Researcher: The target is a bacterial toxin, or possibly one domain of it, and the binder is a nanobody.

Target sequence: MTLYVLRPRAQRDIEEIWDYTAATWSVAQAEAYIRQIQRSFEMLADDPRRGRNCEDIRAGYRRFRTGSHFIFYRTLEDGVDIVRILHQSMDFEQHL

Starting nanobody: AVQLQASGGGFVQPGGSLRLSCAASGFRVFLRVIGWFRQAPGKEREFVSYISGVDGSTYYEDSVKGRFTISRDNSKNTVYLQMNSLRAEDTATYYCAAAPGGYGYRSPEDYGYWGQGTQVTVSS

The predicted pose of the binder on its target:
């Protein structure tokens, strides 16, 4: 089984996304959106090259768009290490 | 503050059943990995089961598969371990623990938050 793990900061990112989405739209929409993000983690674990190289921002990082967010991650021997999940409107250099 | 509270242990005869509860505060159980571990006297803490993610994917150690079921109630922010067909070797202190989302969390070192244990004793 290929694996993904969230760094503590990425875990806080996903919790903040859930809180915002649930408050702004609904619990049902927050659950659907978080499920979509988690499916993206699984897909990246299976094929880490699906995301774009982002050496221009951070050496060794890749990014993958899911909904209104980008998943920033590094490749592991048998999966991916999820570093951050940032809204598309954010300045990624400031937040990485 | 993050807190985990394990409860529901007790004395039971072989073949009996118990349900353990792990109530959480300070985070939502469905956004993390919640795992159960156990430790018998003189032994190392060993993995039992975890539940992960919004869809509730589960994994079990081979020795408990088919007898134990992990589940959760998101409205109560609580994870359960239903233990059926209990055996003497299931006697241990049971602990629940939390880790960030993911898979493969089978080692105690993967978990950053731990509840106090609850004793399960299986004897005739």
């Amino acid at each position: 089984m290929t694996l993904y793990v969230l760094r503590p900061r990425a875990q806080r990112d996903i919790e903040e996304i859930w809180d915002y989405t649930a408050a702004t739209w609904s619990v049902a929409q927050a659950e659907a959106y978080i499920r979509q993000i988690q499916r993206s983690f699984e897909m990246l674990a299976d094929d880490p090259r699906r995301g774009r190289n982002c050496e221009d921002i951070r050496a060794g990082y890749r990014r993958f768009r899911t909904g209104s967010h980008f998943i920033f991650y590094r490749t592991l021997e048998d999966g991916v290490d999820i570093v951050r999940i940032l809204h598309q409107s954010m300045d990624f250099e400031q937040h990485l | 503050a993050v807190q985990l509270q394990a409860s529901g242990g007790g004395f039971v005869q072989p073949g009996g059943s118990l349900r353990l509860s792990c109530a959480a505060s300070g985070f939502r159980v469905f956004l993390r990995v919640i795992g159960w571990f156990r430790q018998a006297p003189g032994k190392e803490r060993e993995f039992v089961s975890y539940i992960s993610g919004v869809d509730g994917s589960t994994y079990y150690e081979d020795s408990v598969k088919g007898r134990f079921t992990i589940s959760r109630d998101n409205s109560k922010n609580t994870v359960y371990l239903q233990m059926n067909s209990l055996r003497a070797e299931d006697t241990a202190t049971y602990y629940c623990a939390a880790a960030p989302g993911g898979y493969g969390y089978r080692s105690p070192e993967d978990y950053g938050y731990w509840g106090q244990g609850t004793q399960v004793t299986v004897s005739s």

Numbering is sequential along each chain, with no antibody scheme. What does the site look like?

Modeller: It has a helical face and a strand edge. The nanobody's CDR1 lies against target Q11, E15, W18 and D19, CDR2 meets target I34 and Q38, and CDR3 follows the target strand from Y4 to L6. All the structures and changes in binding here are predictions, not measurements.

Researcher: With the starting nanobody as the parent sequence, what does G101R do to its affinity?

Modeller: It lowers predicted affinity sharply. In CDR3, G101 makes backbone hydrogen bonds to target L6 and Q11, whereas the arginine variant cannot be placed reliably. A charged side chain is probably unwelcome so close to the hydrophobic L6.

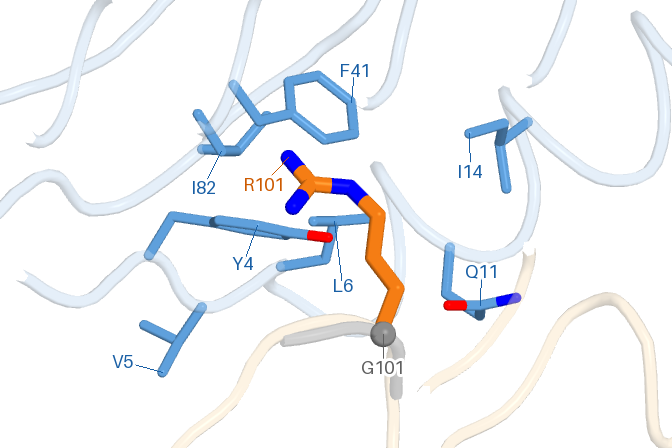
G101R is shown with the old side chain in gray, the new one in orange, and target residues including L6, Q11 and I14 in blue. The close-ups each come from a single predicted structure, whose polar contacts are dashed; some don't hold up in repeat predictions, and the text doesn't count them.

Researcher: Give me a call on R28T: keep, cut, or indifferent?

Modeller: Cut; predicted binding is far worse. R28 in CDR1 rests against target W18 and forms a salt bridge with target D19. With threonine, no dependable binding mode emerges, presumably because it has neither the reach nor the charge for those contacts.

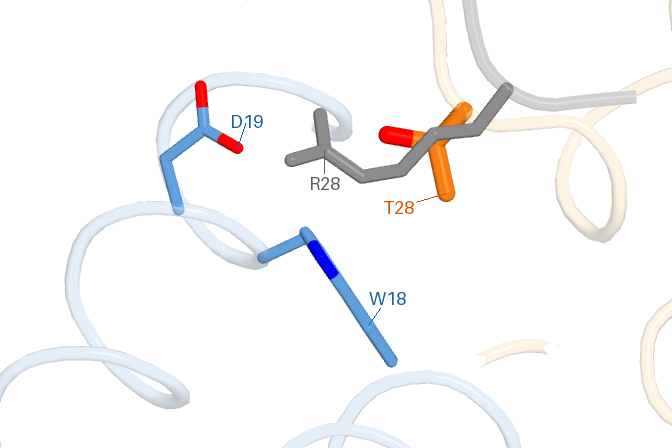
R28T is shown with target W18 and D19.

Researcher: Is Y105M favourable or unfavourable for binding?

Modeller: Neither; it looks neutral in the prediction. Tyrosine and methionine at this CDR3 position both lean on target V5, suggesting that this hydrophobic contact needs no aromatic ring. The parent sequence retains Y105.

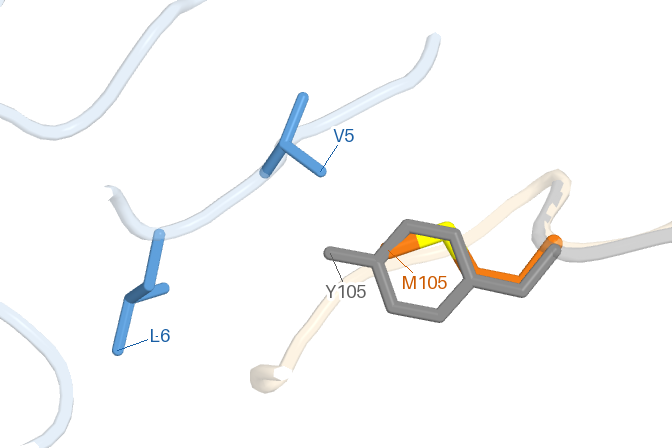
Y105M appears beside target V5 and L6.

Researcher: What verdict would you give L31D?

Modeller: Strongly unfavourable; computed binding goes down. L31 in CDR1 sits against target E15 and W18, and its backbone hydrogen-bonds to target Q11. The variant has no convincing placement. Aspartate removes hydrophobic surface and probably repels E15 as well.

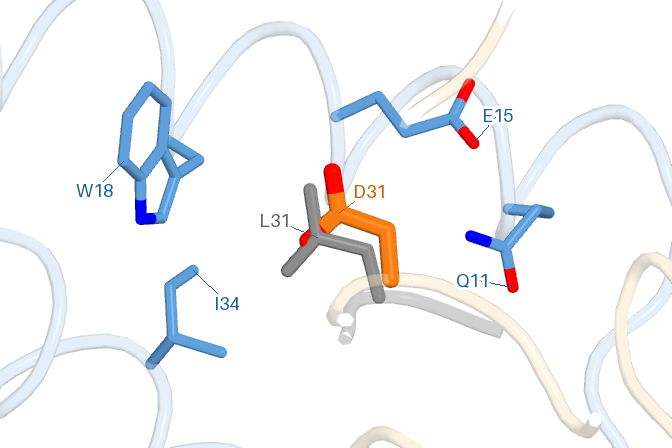
L31D is drawn with target Q11, E15, W18 and I34.

Researcher: Say we engineer L31I+V54Y into the binder. Gain, loss, or no real change?

Modeller: A large predicted loss. Besides altering L31, this replaces V54 in CDR2, which touches target I34 and makes a backbone hydrogen bond to target Q38. The new contacts are too uncertain to describe. Either isoleucine's branching or tyrosine's bulk might fit badly, and the pair does not separate them.

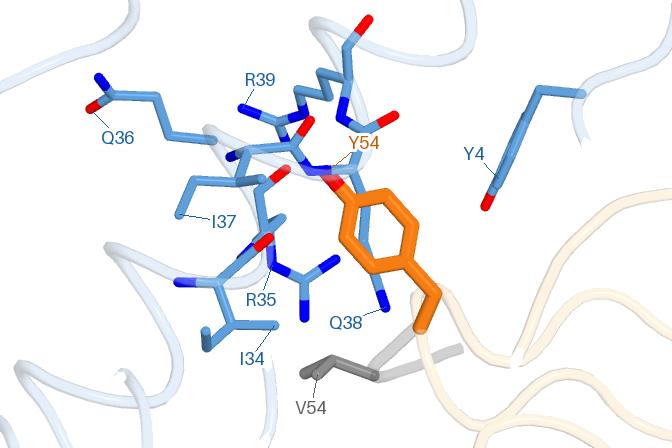
V54Y is shown near target I34, R35 and Q38.

Researcher: What does R32K do to affinity?

Modeller: It lowers modelled affinity greatly. R32 in CDR1 lies along target Q11 and forms a salt bridge with target E15. Lysine keeps the charge, yet the complex becomes uncertain, so arginine's broad, hydrogen-bonding guanidinium group may be what matters.

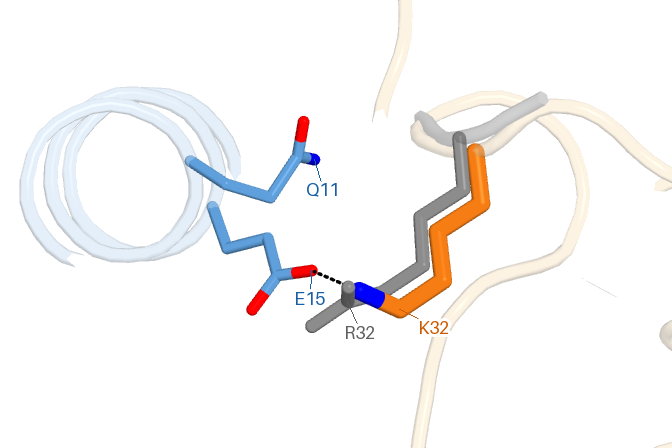
R32K appears with target Q11 and E15.

Researcher: Your call on L31T: keep, cut, or indifferent?

Modeller: Cut; expected binding is much weaker. Leucine's contacts with target E15 and W18 give way to an unresolved interface. Threonine is uncharged, so repulsion cannot explain every loss at this position. More likely, a short polar side chain covers W18 poorly.

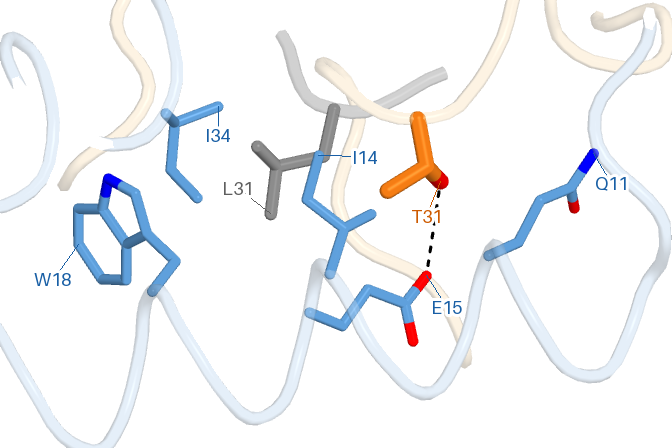
L31T is shown among target Q11, E15, W18 and I34.

Researcher: State whether Y105R is favourable or unfavourable.

Modeller: Unfavourable; predicted binding falls. Tyrosine's contact with target V5 disappears, and arginine only grazes target Y4. Binder P100 also loses its contacts with target L6 and Q11, and binder G101 its backbone bond to L6. Unlike methionine, a charged residue here seems to unsettle the loop.

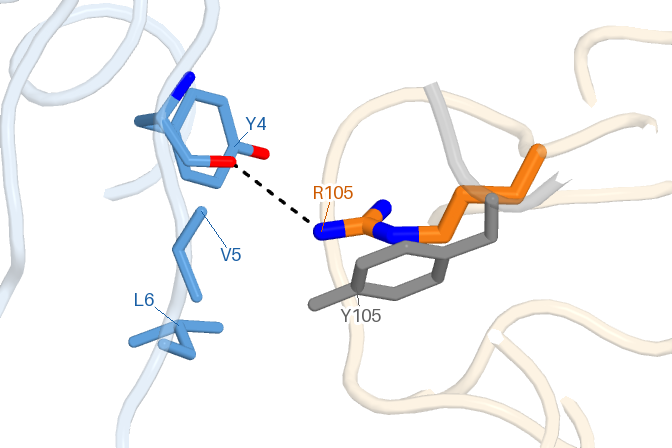
Y105R is drawn alongside target Y4, V5 and L6.

Researcher: What is your verdict on D55E+P100H?

Modeller: Unfavourable; computed binding goes down. In CDR2, glutamate remains near the like charge of target E42, as aspartate does. In CDR3, proline fits against target L6 and Q11, while histidine merely brushes target P8 and Q11. Binder G101 loses its hydrogen bonds, and binder Y103 its packing against target Y4. That hints at a disturbed CDR3, though neither mutation is isolated.

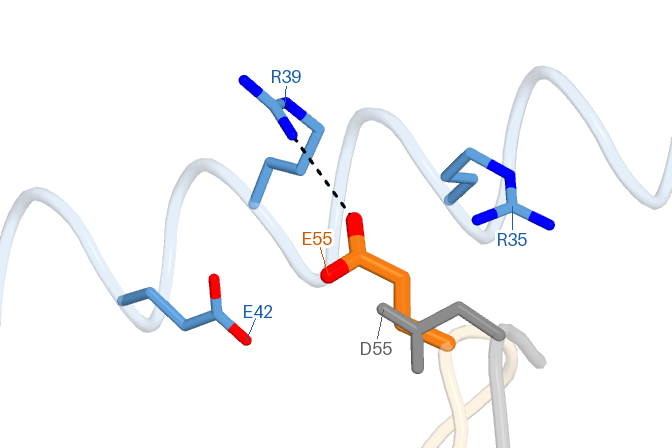
D55E is shown with target R35, R39 and E42.

Researcher: Suppose we introduce F27W+R32T. Gain, loss, or no real change?

Modeller: A heavy loss in predicted binding. F27 in CDR1 only skims target E15, whereas binder R32 forms a salt bridge with it. The variant has no trustworthy placement. Losing that arginine is a plausible cause, given R32K, but the larger ring at 27 may contribute.

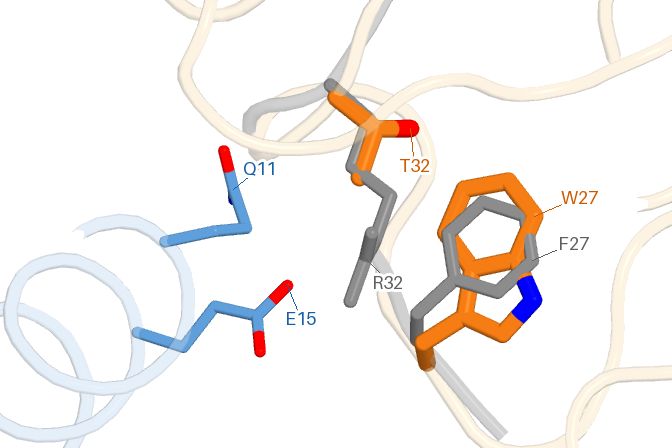
F27W+R32T appears with target Q11 and E15.

Researcher: What does R28K+R32G do to affinity?

Modeller: It lowers expected affinity steeply. These arginines pair with target D19 and E15 respectively, and without them no clear arrangement is predicted. Lysine could in principle retain a salt bridge and glycine cannot, but their shares of the loss are unknown.

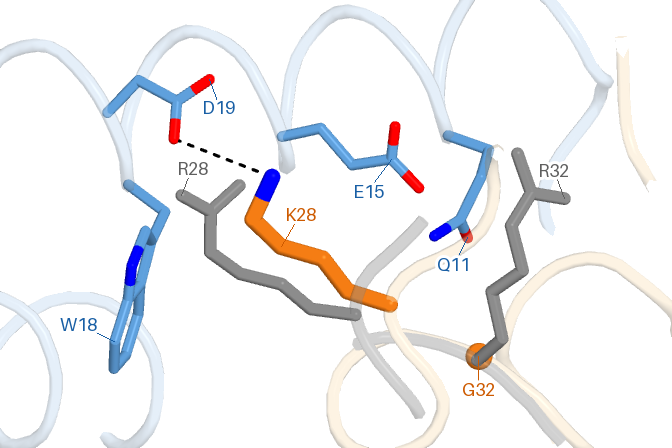
R28K+R32G is drawn with target Q11, E15, W18 and D19.

Researcher: Give me a call on Y103K: keep, cut, or indifferent?

Modeller: Cut; modelled binding worsens. Y103 in CDR3 lies against target Y4, pairs with it backbone to backbone, and hydrogen-bonds to target E42. Lysine instead contacts target L3. Binder P100 and G101 lose their links to target L6, while binder V54 trades its bond to target Q38 for contact with target E31. The loop apparently slips along the strand, and no salt bridge to E42 forms.

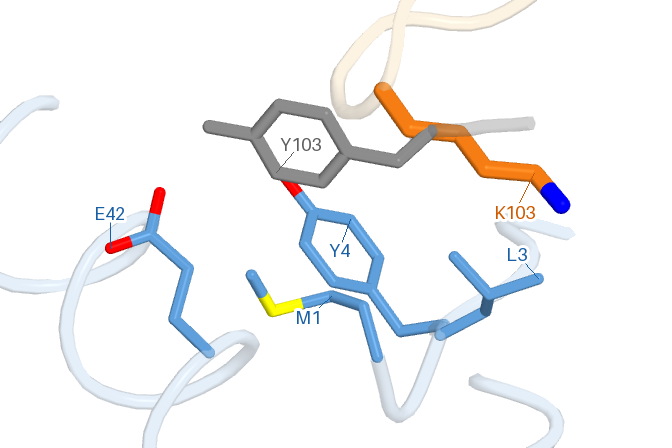
Y103K is shown with target L3, Y4 and E42.

Researcher: Is D55G favourable or unfavourable?

Modeller: Unfavourable; predicted binding drops. Binder D55 sits near target E42, so removing its charge might seem helpful, yet the glycine variant cannot be positioned with confidence. The contacts do not explain this result.

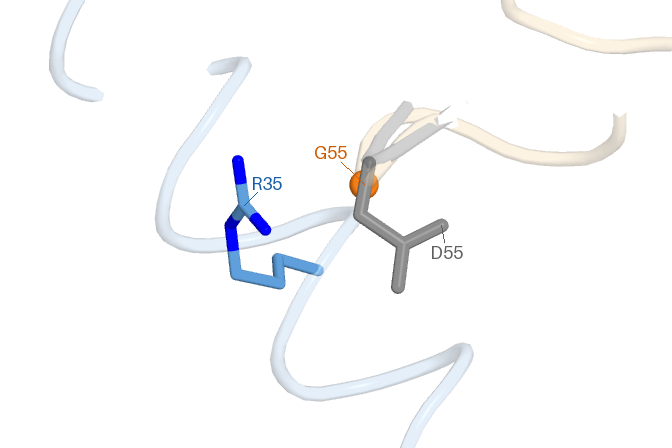
D55G appears with target R35.

Researcher: What verdict would you give G102S?

Modeller: Very unfavourable; computed binding falls a long way. G102 in CDR3 has only glancing contact with target Y4 and V5, but serine leaves the whole complex in doubt. The loop may need a backbone shape that favours glycine, or lack room for a side chain here.

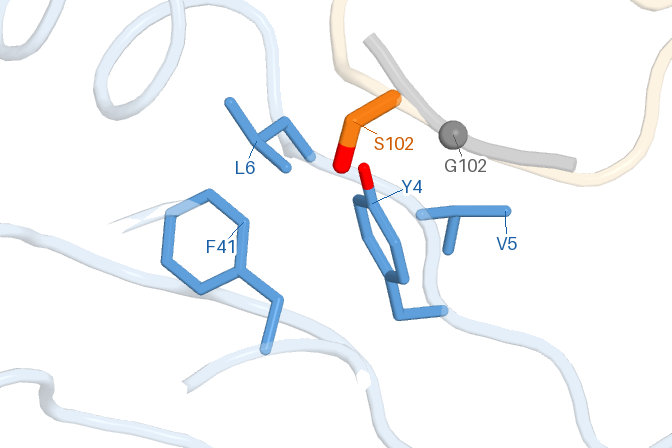
G102S is drawn near target Y4, V5, L6 and F41.

Researcher: Say we engineer in G101L. Gain, loss, or no real change?

Modeller: A large predicted gain, and this variant becomes the parent sequence. Leucine preserves the backbone bonds to target L6 and Q11 and adds packing against target L6 and I14. Binder F30 also gains contacts with target E31, I34 and R35, although binder V54 loses its bond to target Q38. Leucine seems to fill a hydrophobic space that glycine leaves empty and that suits arginine poorly.

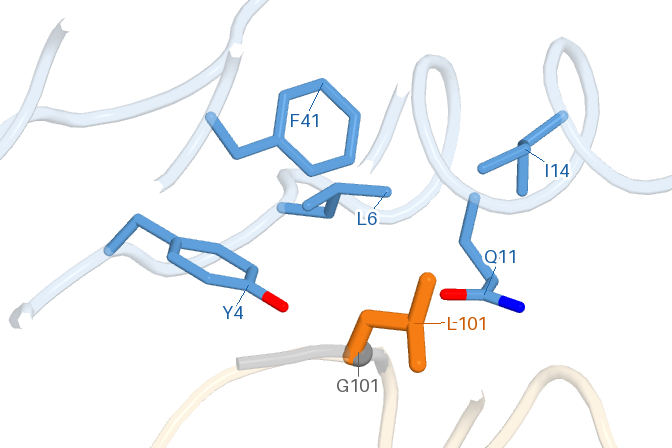
G101L is shown among target L6, Q11, I14 and F41.

Researcher: What does Y103T+Y105V do to the affinity of that parent sequence?

Modeller: It raises predicted affinity, so both mutations carry forward. Threonine gives up tyrosine's hydrogen bond to target E42, but keeps the packing and backbone pairing with target Y4 and adds a side-chain hydrogen bond to Y4's backbone. Valine loses the contact with target V5 and has no steady partner. The salt bridge from binder R28 to target D19, seen in the starting design, is regained, while binder L101 loses contact with target I14. Both new residues favour extended backbones, which may suit strand pairing, but neither can be credited alone.

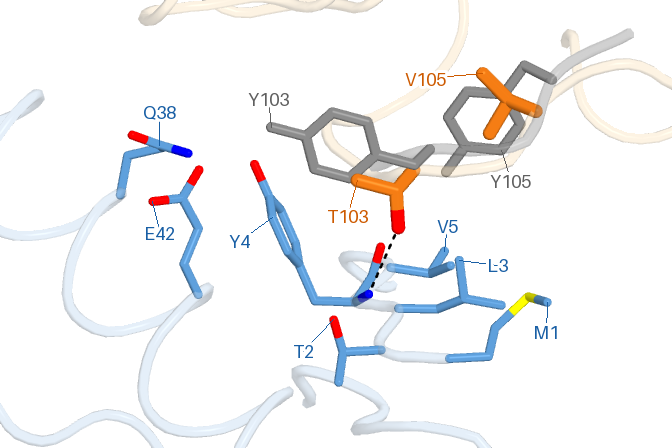
Y103T+Y105V appears with target L3, Y4, V5 and E42.

Researcher: Your call on L31F+P100T: keep, cut, or indifferent?

Modeller: Cut; modelled binding is far worse. In the parent sequence, L31 nestles against target E15, W18 and I34, and P100 against target L6 and Q11. The variant yields no reliable complex. Phenylalanine may crowd the helical face, threonine may relax a loop that proline stiffens, or both.

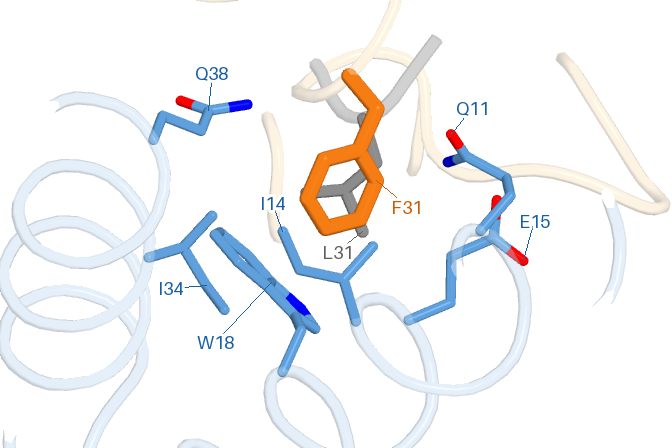
L31F is drawn with target E15, W18 and I34.

Researcher: State whether S52N is favourable or unfavourable.

Modeller: Favourable; predicted binding improves, and the mutation joins the parent sequence. S52 in CDR2 makes no lasting contact with the target, whereas asparagine hydrogen-bonds to target Q38. Its longer amide side chain probably spans a gap that serine cannot.

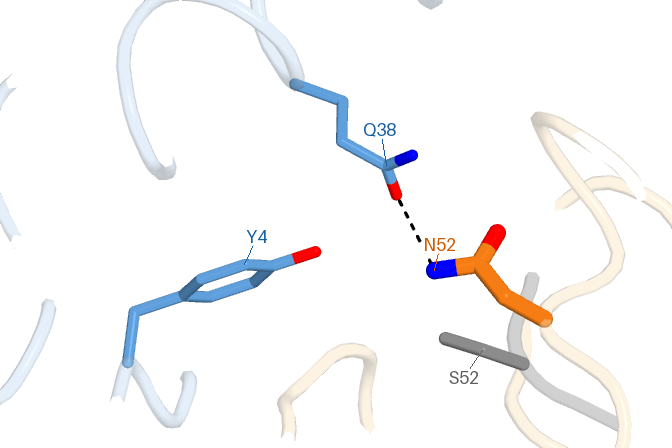
S52N is shown with target Y4 and Q38.

Researcher: Which variant ranks best overall?

Modeller: The one carrying S52N+G101L+Y103T+Y105V. Its predicted binding is far better than the starting nanobody's, and its interface is modelled with confidence.

Final sequence: AVQLQASGGGFVQPGGSLRLSCAASGFRVFLRVIGWFRQAPGKEREFVSYINGVDGSTYYEDSVKGRFTISRDNSKNTVYLQMNSLRAEDTATYYCAAAPLGTGVRSPEDYGYWGQGTQVTVSS

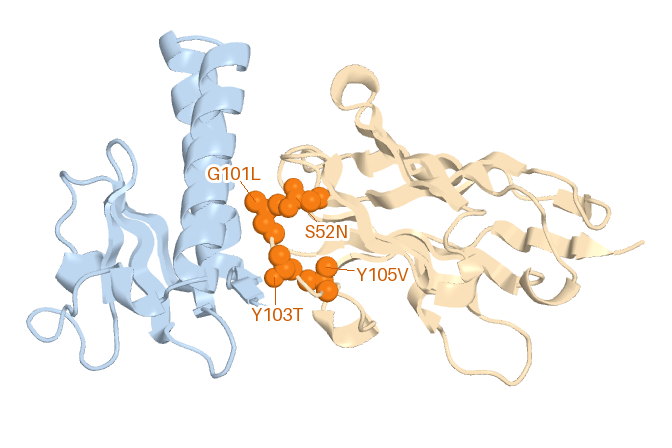
The whole final complex is shown with the target in pale blue, the binder in pale orange, and side chains that differ from the start as orange spheres.

Researcher: What does this target want from a binder?

Modeller: On the helical face, the predictions favour binder arginines at 28 and 32, paired with target D19 and E15. Between them, binder F30 and L31 supply hydrophobic cover for target W18 and I34. In CDR2, they favour an amide at 52 that reaches target Q38, with V54 and D55 retained. In the final model, D55 also hydrogen-bonds to Q38 despite the nearby target E42.

Along the strand, they favour a CDR3 whose backbone pairs with target Y4 and L6, with proline at 100, a hydrophobic leucine at 101 and glycine at 102. Threonine at 103 and valine at 105 are supported as a pair.

They argue against positive charges at binder positions 101, 103 and 105, short polar residues at 28 or 31, and glycine at 55. Even changes as modest as R32K and G102S are best avoided, since each carries a large predicted cost.